Interviewer: The target is cytochrome c from Phyllobacteriaceae, with this sequence: MTLRILHRPTAVFAFCLCSGLALAHSGATGIVKERMDAMKDIAAQMKQIGAMIKGERAYSAAVAASAAAVIAEHAALMPSQFPDGSNEHPSEALPVIWSDWDRFTQSADELTIAATTLSDVVGRATSVEEIQVQFTAVGRTCSACHEAFRKAR

The starting minibinder is: DDDDIDDMDFNFFDILIMIMMIKIKKILKDFKKYINEAKPYLEQVLKKIKKIEKFLKFNKGGDNDQRKELKKKLKELKKLVKKLEKVIKKQ

Predicted complex (target, then binder):
């Protein structure tokens, strides 16, 4: 028996967990919004890099590196945004995410690695052509995850 | 917004087709220089075409104009693939 068992922070955590359960049920509704917002941010970053590749925007290594870093950050957090019981409407996630959790987290890890690698490649690149291969690797990872884990439209 | 996510996938495949067409045109322009990579690259392109066709079949989201444009570009890519197949076969 330790002083930590009688520690007031344990009681505070229990109170927060009870409030957190109500908020986590609302937060599961809110967590669906948070992961959908994260996907929107990833899409915006990909669109920005894509515009440079298409020649619609002048190449900027700083902008491309920042965009790739944002994608990597979202990807690294992605598994934490899919807690059990968080697949209520309007979520478009397939139940297979939770029944094959290892494969889902592997997909998130692959995106994290691909986006981090893109950021590194951008740091060395002097032209948009030098980043095309790694950009398509990021895009392929996004598309593969959508094919496996997102409702078809 | 769901439309933004669909737009991302359409934009990715649009860029992918563009990159593949540029490289096929480069290989066709100087086939002797690229003879050893032409067939392996063709095999990669055929796999990616199948993925794009699957995407178009099972993803009805997004703008009808985006779908039409992607289908048009895919058709153009397939024409270049046929040219590359003929050149490889002659080897």
């Amino acid at each position: 028996m330790t002083l930590r068992i009688l520690h007031r922070p344990t009681a505070v955590f229990a109170f927060c967990l009870c409030s957190g359960l109500a908020l986590a049920h609302s937060g599961a509704t809110g967590i669906v919004k948070e992961r959908m917002d994260a996907m929107k941010d990833i899409a915006a970053q990909m669109k920005q890099i894509g515009a440079m590749i298409k020649g619609e925007r002048a190449y900027s290594a700083a902008v491309a590196a920042s965009a790739a870093a944002v994608i990597a950050e979202h990807a690294a957090l992605m598994p934490s945004q899919f807690p059990d019981g968080s697949n209520e409407h309007p979520s478009e996630a397939l139940p297979v995410i939770w029944s094959d959790w290892d494969r889902f987290t592997q997909s998130a890890d692959e995106l994290t690695i691909a986006a981090t690698t893109l950021s590194d490649v951008v740091g060395r690149a002097t032209s948009v052509e030098e980043i095309q291969v790694q950009f398509t690797a990021v895009g392929r990872t996004c598309s593969a995850c959508h094919e496996a884990f997102r409702k078809a439209r | 917004d769901d439309d933004d996510i669909d737009d991302m996938d359409f934009n990715f495949f649009d860029i992918l087709i563009m990159i593949m067409m540029i490289k096929i045109k480069k290989i066709l322009k100087d086939f002797k220089k690229y003879i050893n990579e032409a067939k392996p690259y063709l095999e990669q392109v055929l796999k990616k075409i199948k993925k794009i066709e699957k995407f178009l079949k099972f993803n009805k989201g997004g703008d009808n104009d985006q779908r039409k444009e992607l289908k048009k570009k895919l058709k153009e890519l397939k024409k270049l693939v046929k040219k590359l197949e003929k050149v490889i076969k002659k080897q």

Designer: All structures and binding effects here are computed, not measured.

Interviewer: What happens with K54R, in the binder's second helix?

Designer: It is predicted to be tolerated, with no real gain. Lysine and arginine are both long and positive, and each forms a salt bridge with target Glu147. Elsewhere, binder Asp2 and Lys60 lose contact with target Arg153. The starting design remains the reference, meaning the best design so far.

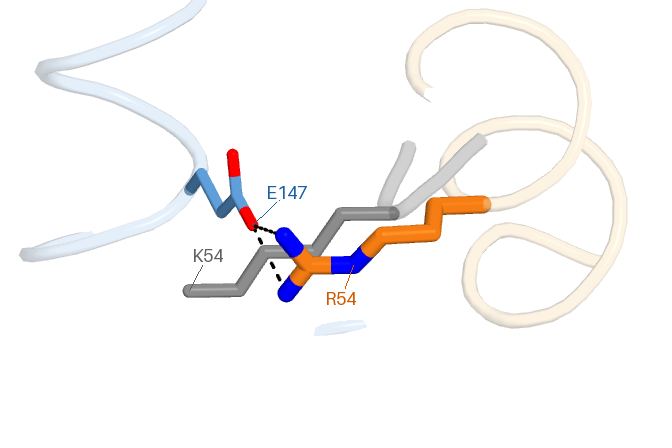
K54R beside target Glu147, with the old side chain in gray, the new one in orange and the target in blue. Throughout, dashed lines are the polar contacts of just the one model drawn; a bond that most other predictions lack is treated as absent in the text.

Interviewer: And F58R, a turn further along?

Designer: Predicted binding is stronger, so this becomes the reference. Phe58 only grazes target Ala152 and Arg153. Arg58 lies against target Glu147 and Ala152, hydrogen-bonds to the backbone of Arg150, and pairs its own backbone with that of Arg153. A flexible hydrogen-bond donor probably suits this polar tail better than an aromatic ring does.

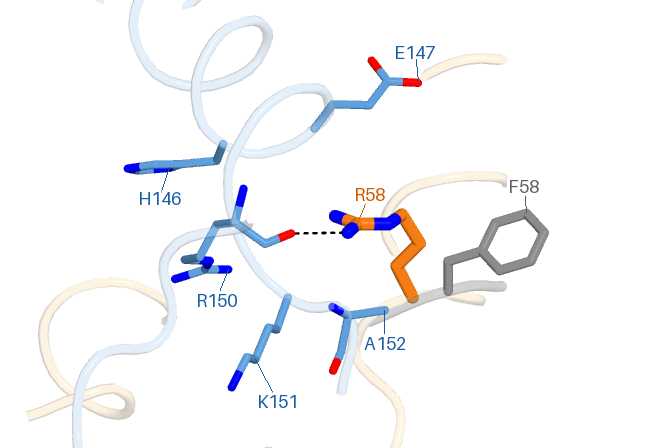
F58R with target His146, Glu147, Arg150, Lys151 and Ala152.

Interviewer: What does D9F do in the first helix?

Designer: It is predicted to improve binding greatly, and it is carried forward. Asp9 makes a hydrogen bond to target His146, whereas Phe9 rests against Cys142, Ser143 and His146. Covering this stretch of target helix with a nonpolar group likely pays better than holding a charge there, since a carboxylate is costly to pull out of water.

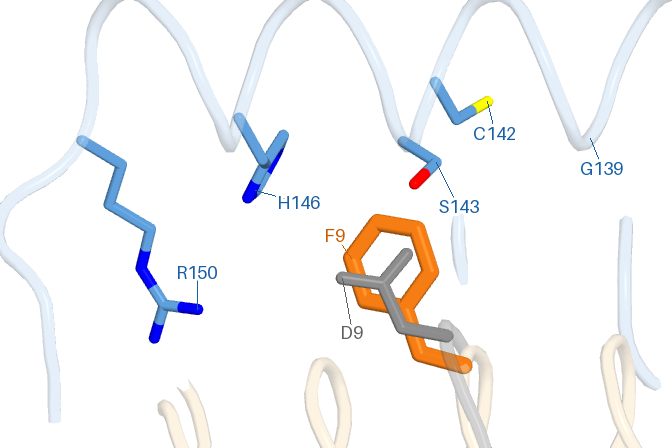
D9F among target Gly139, Cys142, Ser143, His146 and Arg150.

Interviewer: How about D2T, at the start of that helix?

Designer: Predicted binding is about the same, and the reference stays. Asp2 bridges to target Arg150 and touches Arg153, but also sits near the negative Glu92. Thr2 has no lasting contact, while binder Asp3 picks up a salt bridge to target Arg153. The lost attraction, relieved repulsion and new bridge may roughly cancel.

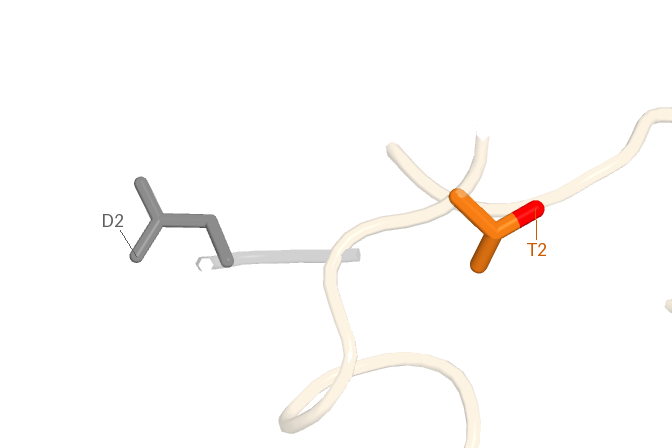
D2T, with the old binder laid onto the new pose and no target residue near enough to draw.

Interviewer: What if the charge at binder position 54 is reversed, with K54E?

Designer: The reversal is predicted to be tolerated, though it is not kept. The lysine's packing and salt bridge with target Glu147 give way to two acids close together. That looks unfavorable, so the contacts don't explain the result. Perhaps this pairing contributes little.

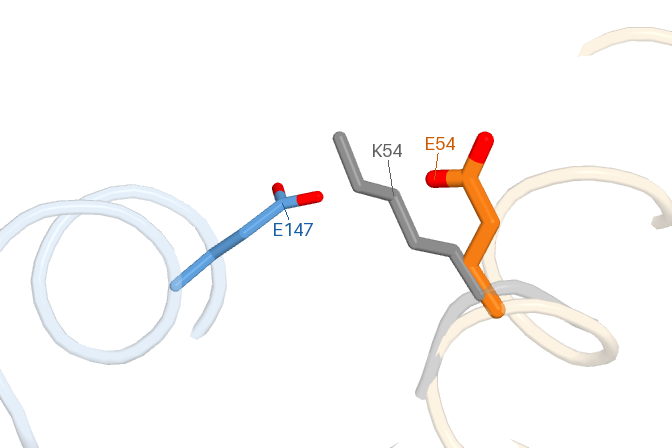
K54E next to target Glu147.

Interviewer: The next step combines M8D and F12Y in the first helix. How does it fare?

Designer: It is predicted to be severely damaging, and both swaps are dropped. In the reference, Met8 nestles against target Ala43, Met46 and Lys47, and Phe12 against Phe135, Thr136 and Gly139. The variant cannot be placed reliably on the target. A charge and a hydroxyl may be unwelcome on this largely nonpolar surface, but their effects can't be separated.

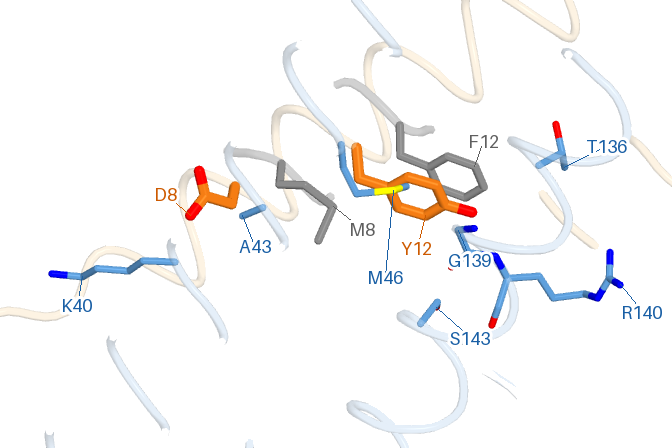
M8D and F12Y with target Lys40, Ala43, Met46, Thr136, Gly139, Arg140 and Ser143.

Interviewer: And D6P with D14T, in the same helix?

Designer: Predicted binding is far weaker, so the reference stands. Asp6 forms salt bridges with target Arg150 and Arg153, and Asp14 with target Lys54. With both replaced, the binder's position becomes uncertain. Losing the acids could be responsible, as could proline, which lacks the backbone hydrogen that helices use for bonding.

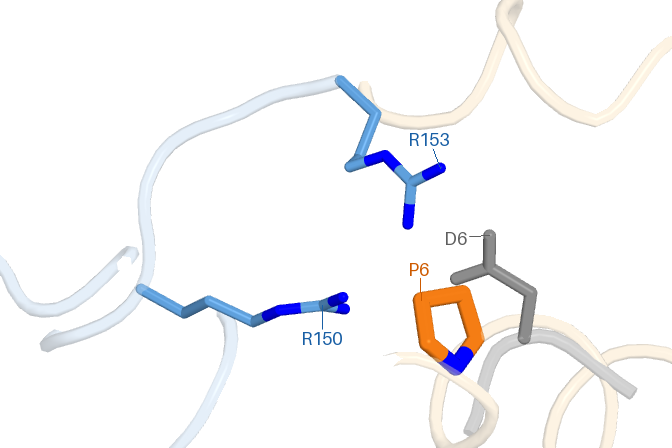
D6P near target Arg150 and Arg153, with the variant laid onto the earlier design's pose.

Interviewer: What about K48D together with K54R, in the second helix?

Designer: The pair is predicted to be highly advantageous and becomes the reference. Lys48 holds a positive charge near target Arg140, and Asp48 turns that repulsion into a salt bridge. Binder Phe12 also gains contact with that arginine, while Arg54 meets target Glu147 just as the lysine does. Since K54R alone changes little in an earlier design, K48D is the likelier source, though it is not tried by itself.

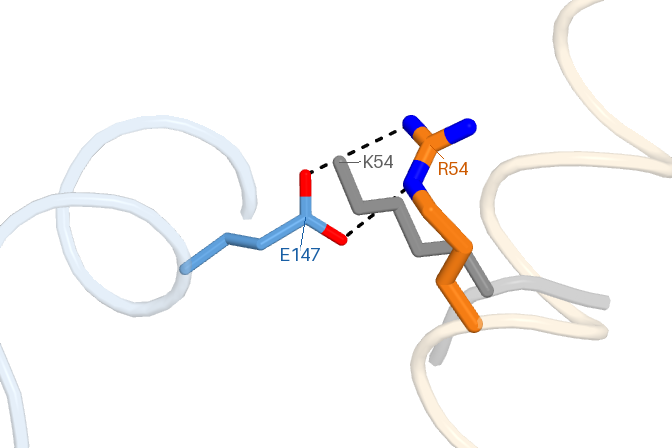
K54R, one swap of the pair, with target Glu147.

Interviewer: Back in the first helix, what comes of F9M plus I19L?

Designer: They leave predicted binding essentially unchanged, and neither is adopted. Met9 keeps the ring's contacts with target Ser143 and His146 but not Cys142, and Leu19 touches target Gln132 as Ile19 does. Binder Asp3 and Gly61 also engage target Arg153. This suggests that position 9 needs nonpolar bulk more than an aromatic ring specifically.

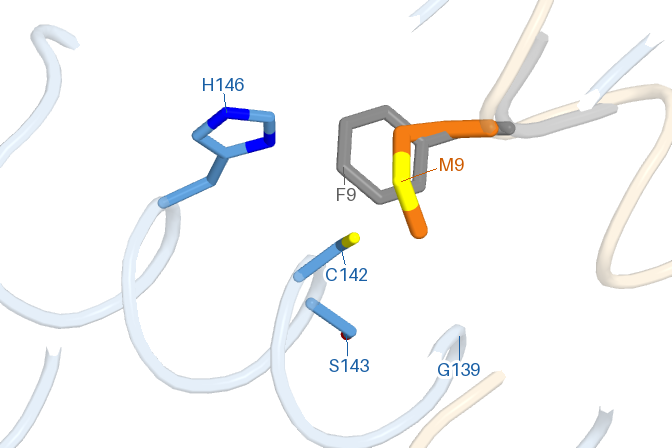
F9M with target Gly139, Cys142, Ser143 and His146.

Interviewer: What does D6Y do?

Designer: It is predicted to be tolerated, without displacing the reference. Tyr6 gives up the aspartate's salt bridges but keeps the same target partners, hydrogen-bonding to Arg150 and leaning on Arg153. Binder Asp3 adds a bridge to the latter, which may help compensate. A negative charge at position 6 therefore seems dispensable.

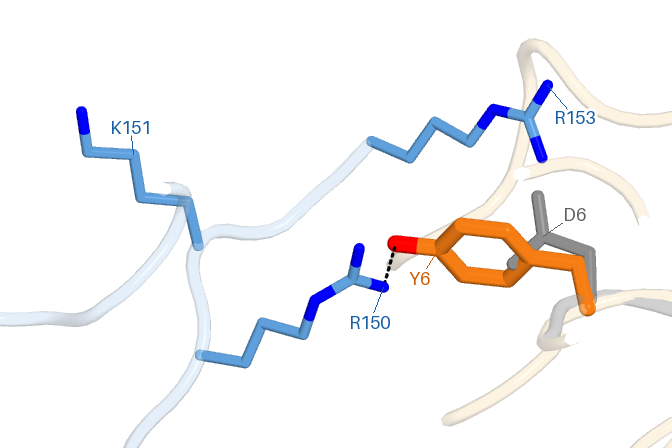
D6Y beside target Arg150, Lys151 and Arg153.

Interviewer: And I15Y in the first helix with K51D in the second?

Designer: Predicted binding hardly moves, so the reference holds. Ile15 sits against target Gly50, Lys54 and Phe135. The larger Tyr15 leaves Gly50 but adds Ile53, Thr136 and Gln132, hydrogen-bonding to that glutamine. Meanwhile, Asp51 replaces a loosely engaged lysine and puts a negative charge near target Glu147, and binder Asp14 loses its bridge to target Lys54. Gains and losses may offset each other.

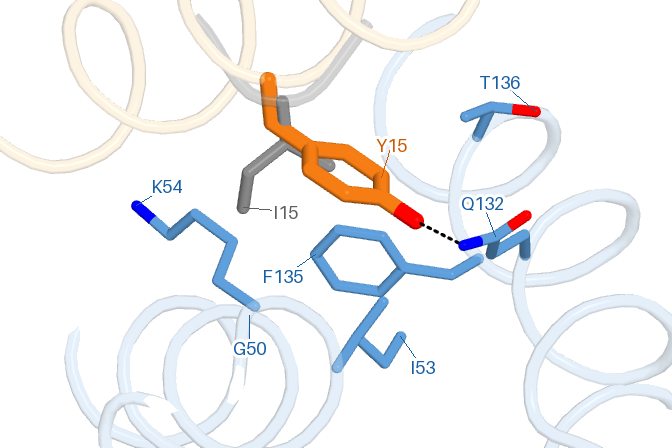
I15Y among target Gly50, Ile53, Lys54, Gln132, Phe135 and Thr136.

Interviewer: How does F12L fare?

Designer: It is predicted to impair binding sharply and is discarded. Phe12 spans target Phe135, Thr136, Gly139 and Arg140, while Leu12 reaches only Phe135 and Gly139. Binder Arg58 also loses its backbone hydrogen bond with target Arg153. Glycine leaves a shallow opening on a helix surface, and a broad, flat ring plausibly covers it better than branched leucine.

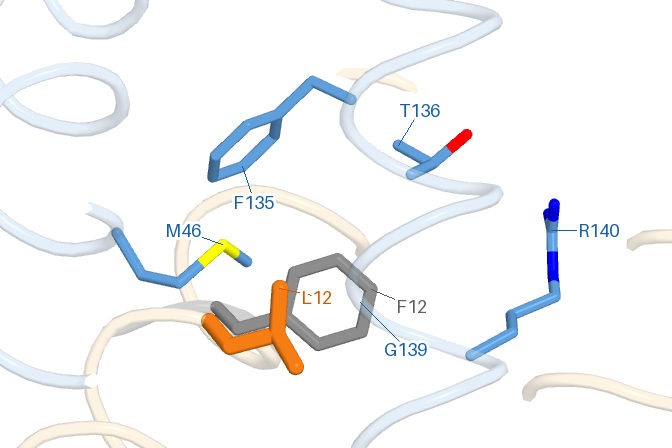
F12L with target Met46, Phe135, Thr136, Gly139 and Arg140.

Interviewer: What about K23R, further along the first helix?

Designer: This swap is predicted to be neutral and is not retained. Lys23 forms a salt bridge with target Glu129, whereas Arg23 finds no consistent partner. Binder Asp3 again bridges to target Arg153. Either that makes up the difference, or the Glu129 pairing is probably worth little.

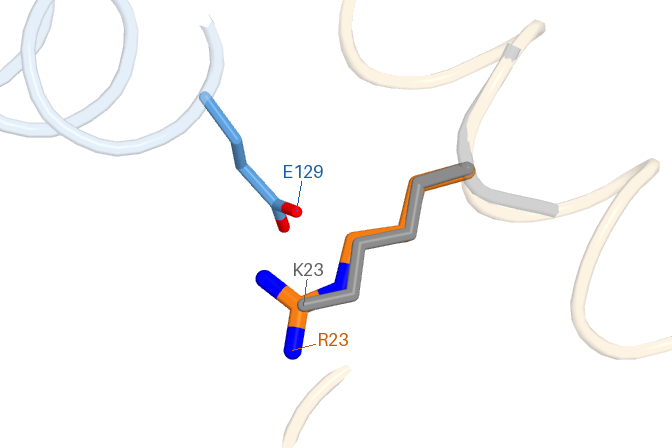
K23R near target Glu129.

Interviewer: And I19L on its own?

Designer: It is predicted to be tolerated, and the reference keeps Ile19. Both side chains rest on target Gln132, and their matching size and nonpolar character seem to make them interchangeable here. Binder Lys51 also settles against target Ser143, to no evident benefit.

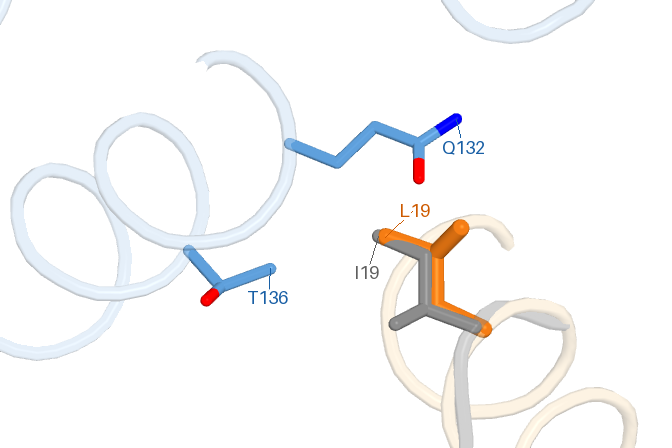
I19L with target Gln132 and Thr136.

Interviewer: What happens with M20E in the first helix and K51M in the second?

Designer: Predicted binding is stronger, and both enter the reference. Met20 has no stable target contact, but Glu20 forms a salt bridge with Arg140. Lys51 merely brushes target Arg140, Ser143 and Ala144, while Met51 fits against the first two. Binder Asp3 and Gly61 gain bonds to target Arg153, and Phe12 lets go of Arg140. Giving that arginine another acid and an uncharged neighbor plausibly helps, but neither swap can be credited separately.

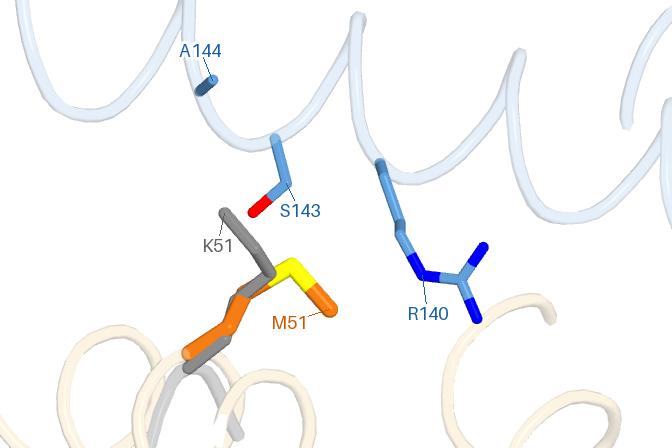
K51M beside target Arg140, Ser143 and Ala144.

Interviewer: Which design comes out best overall?

Designer: The one carrying D9F, M20E, K48D, K51M, K54R and F58R. Its predicted binding is far stronger than the starting design's, and its interface is modelled with confidence.

Its sequence is: DDDDIDDMFFNFFDILIMIEMIKIKKILKDFKKYINEAKPYLEQVLKDIKMIERFLKRNKGGDNDQRKELKKKLKELKKLVKKLEKVIKKQ

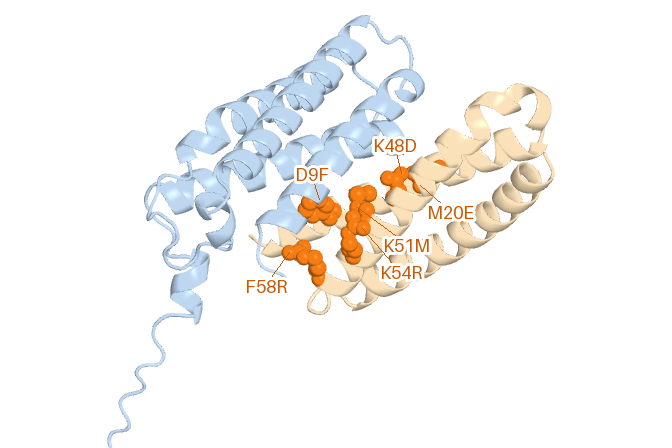
The whole final complex, with the target in pale blue, the binder in pale orange and the side chains that differ from the start as orange spheres.

Interviewer: So what does this target want from a binder?

Designer: The predictions favor a nonpolar stripe along the binder's first helix, formed by Met8, Phe9, Phe12 and Ile15. Position 12 does best with phenylalanine over target Gly139, and position 9 with a bulky nonpolar residue against target Ser143 and His146. Positions 15 and 19 appear to allow some variation.

Around that stripe, they favor acids at binder positions 20 and 48 and methionine at 51, all facing target Arg140, although this evidence comes from paired swaps. Arginine at 58 suits the target's tail, whose arginines accept either aspartate or tyrosine at binder position 6. The swaps tried singly at 2, 23 and 54 matter little.

They argue against aspartate at 9, leucine at 12 and, probably, positive charge beside target Arg140. They also disfavor adding polarity at 8 and 12 together, or combining proline at 6 with the loss of the acid at 14.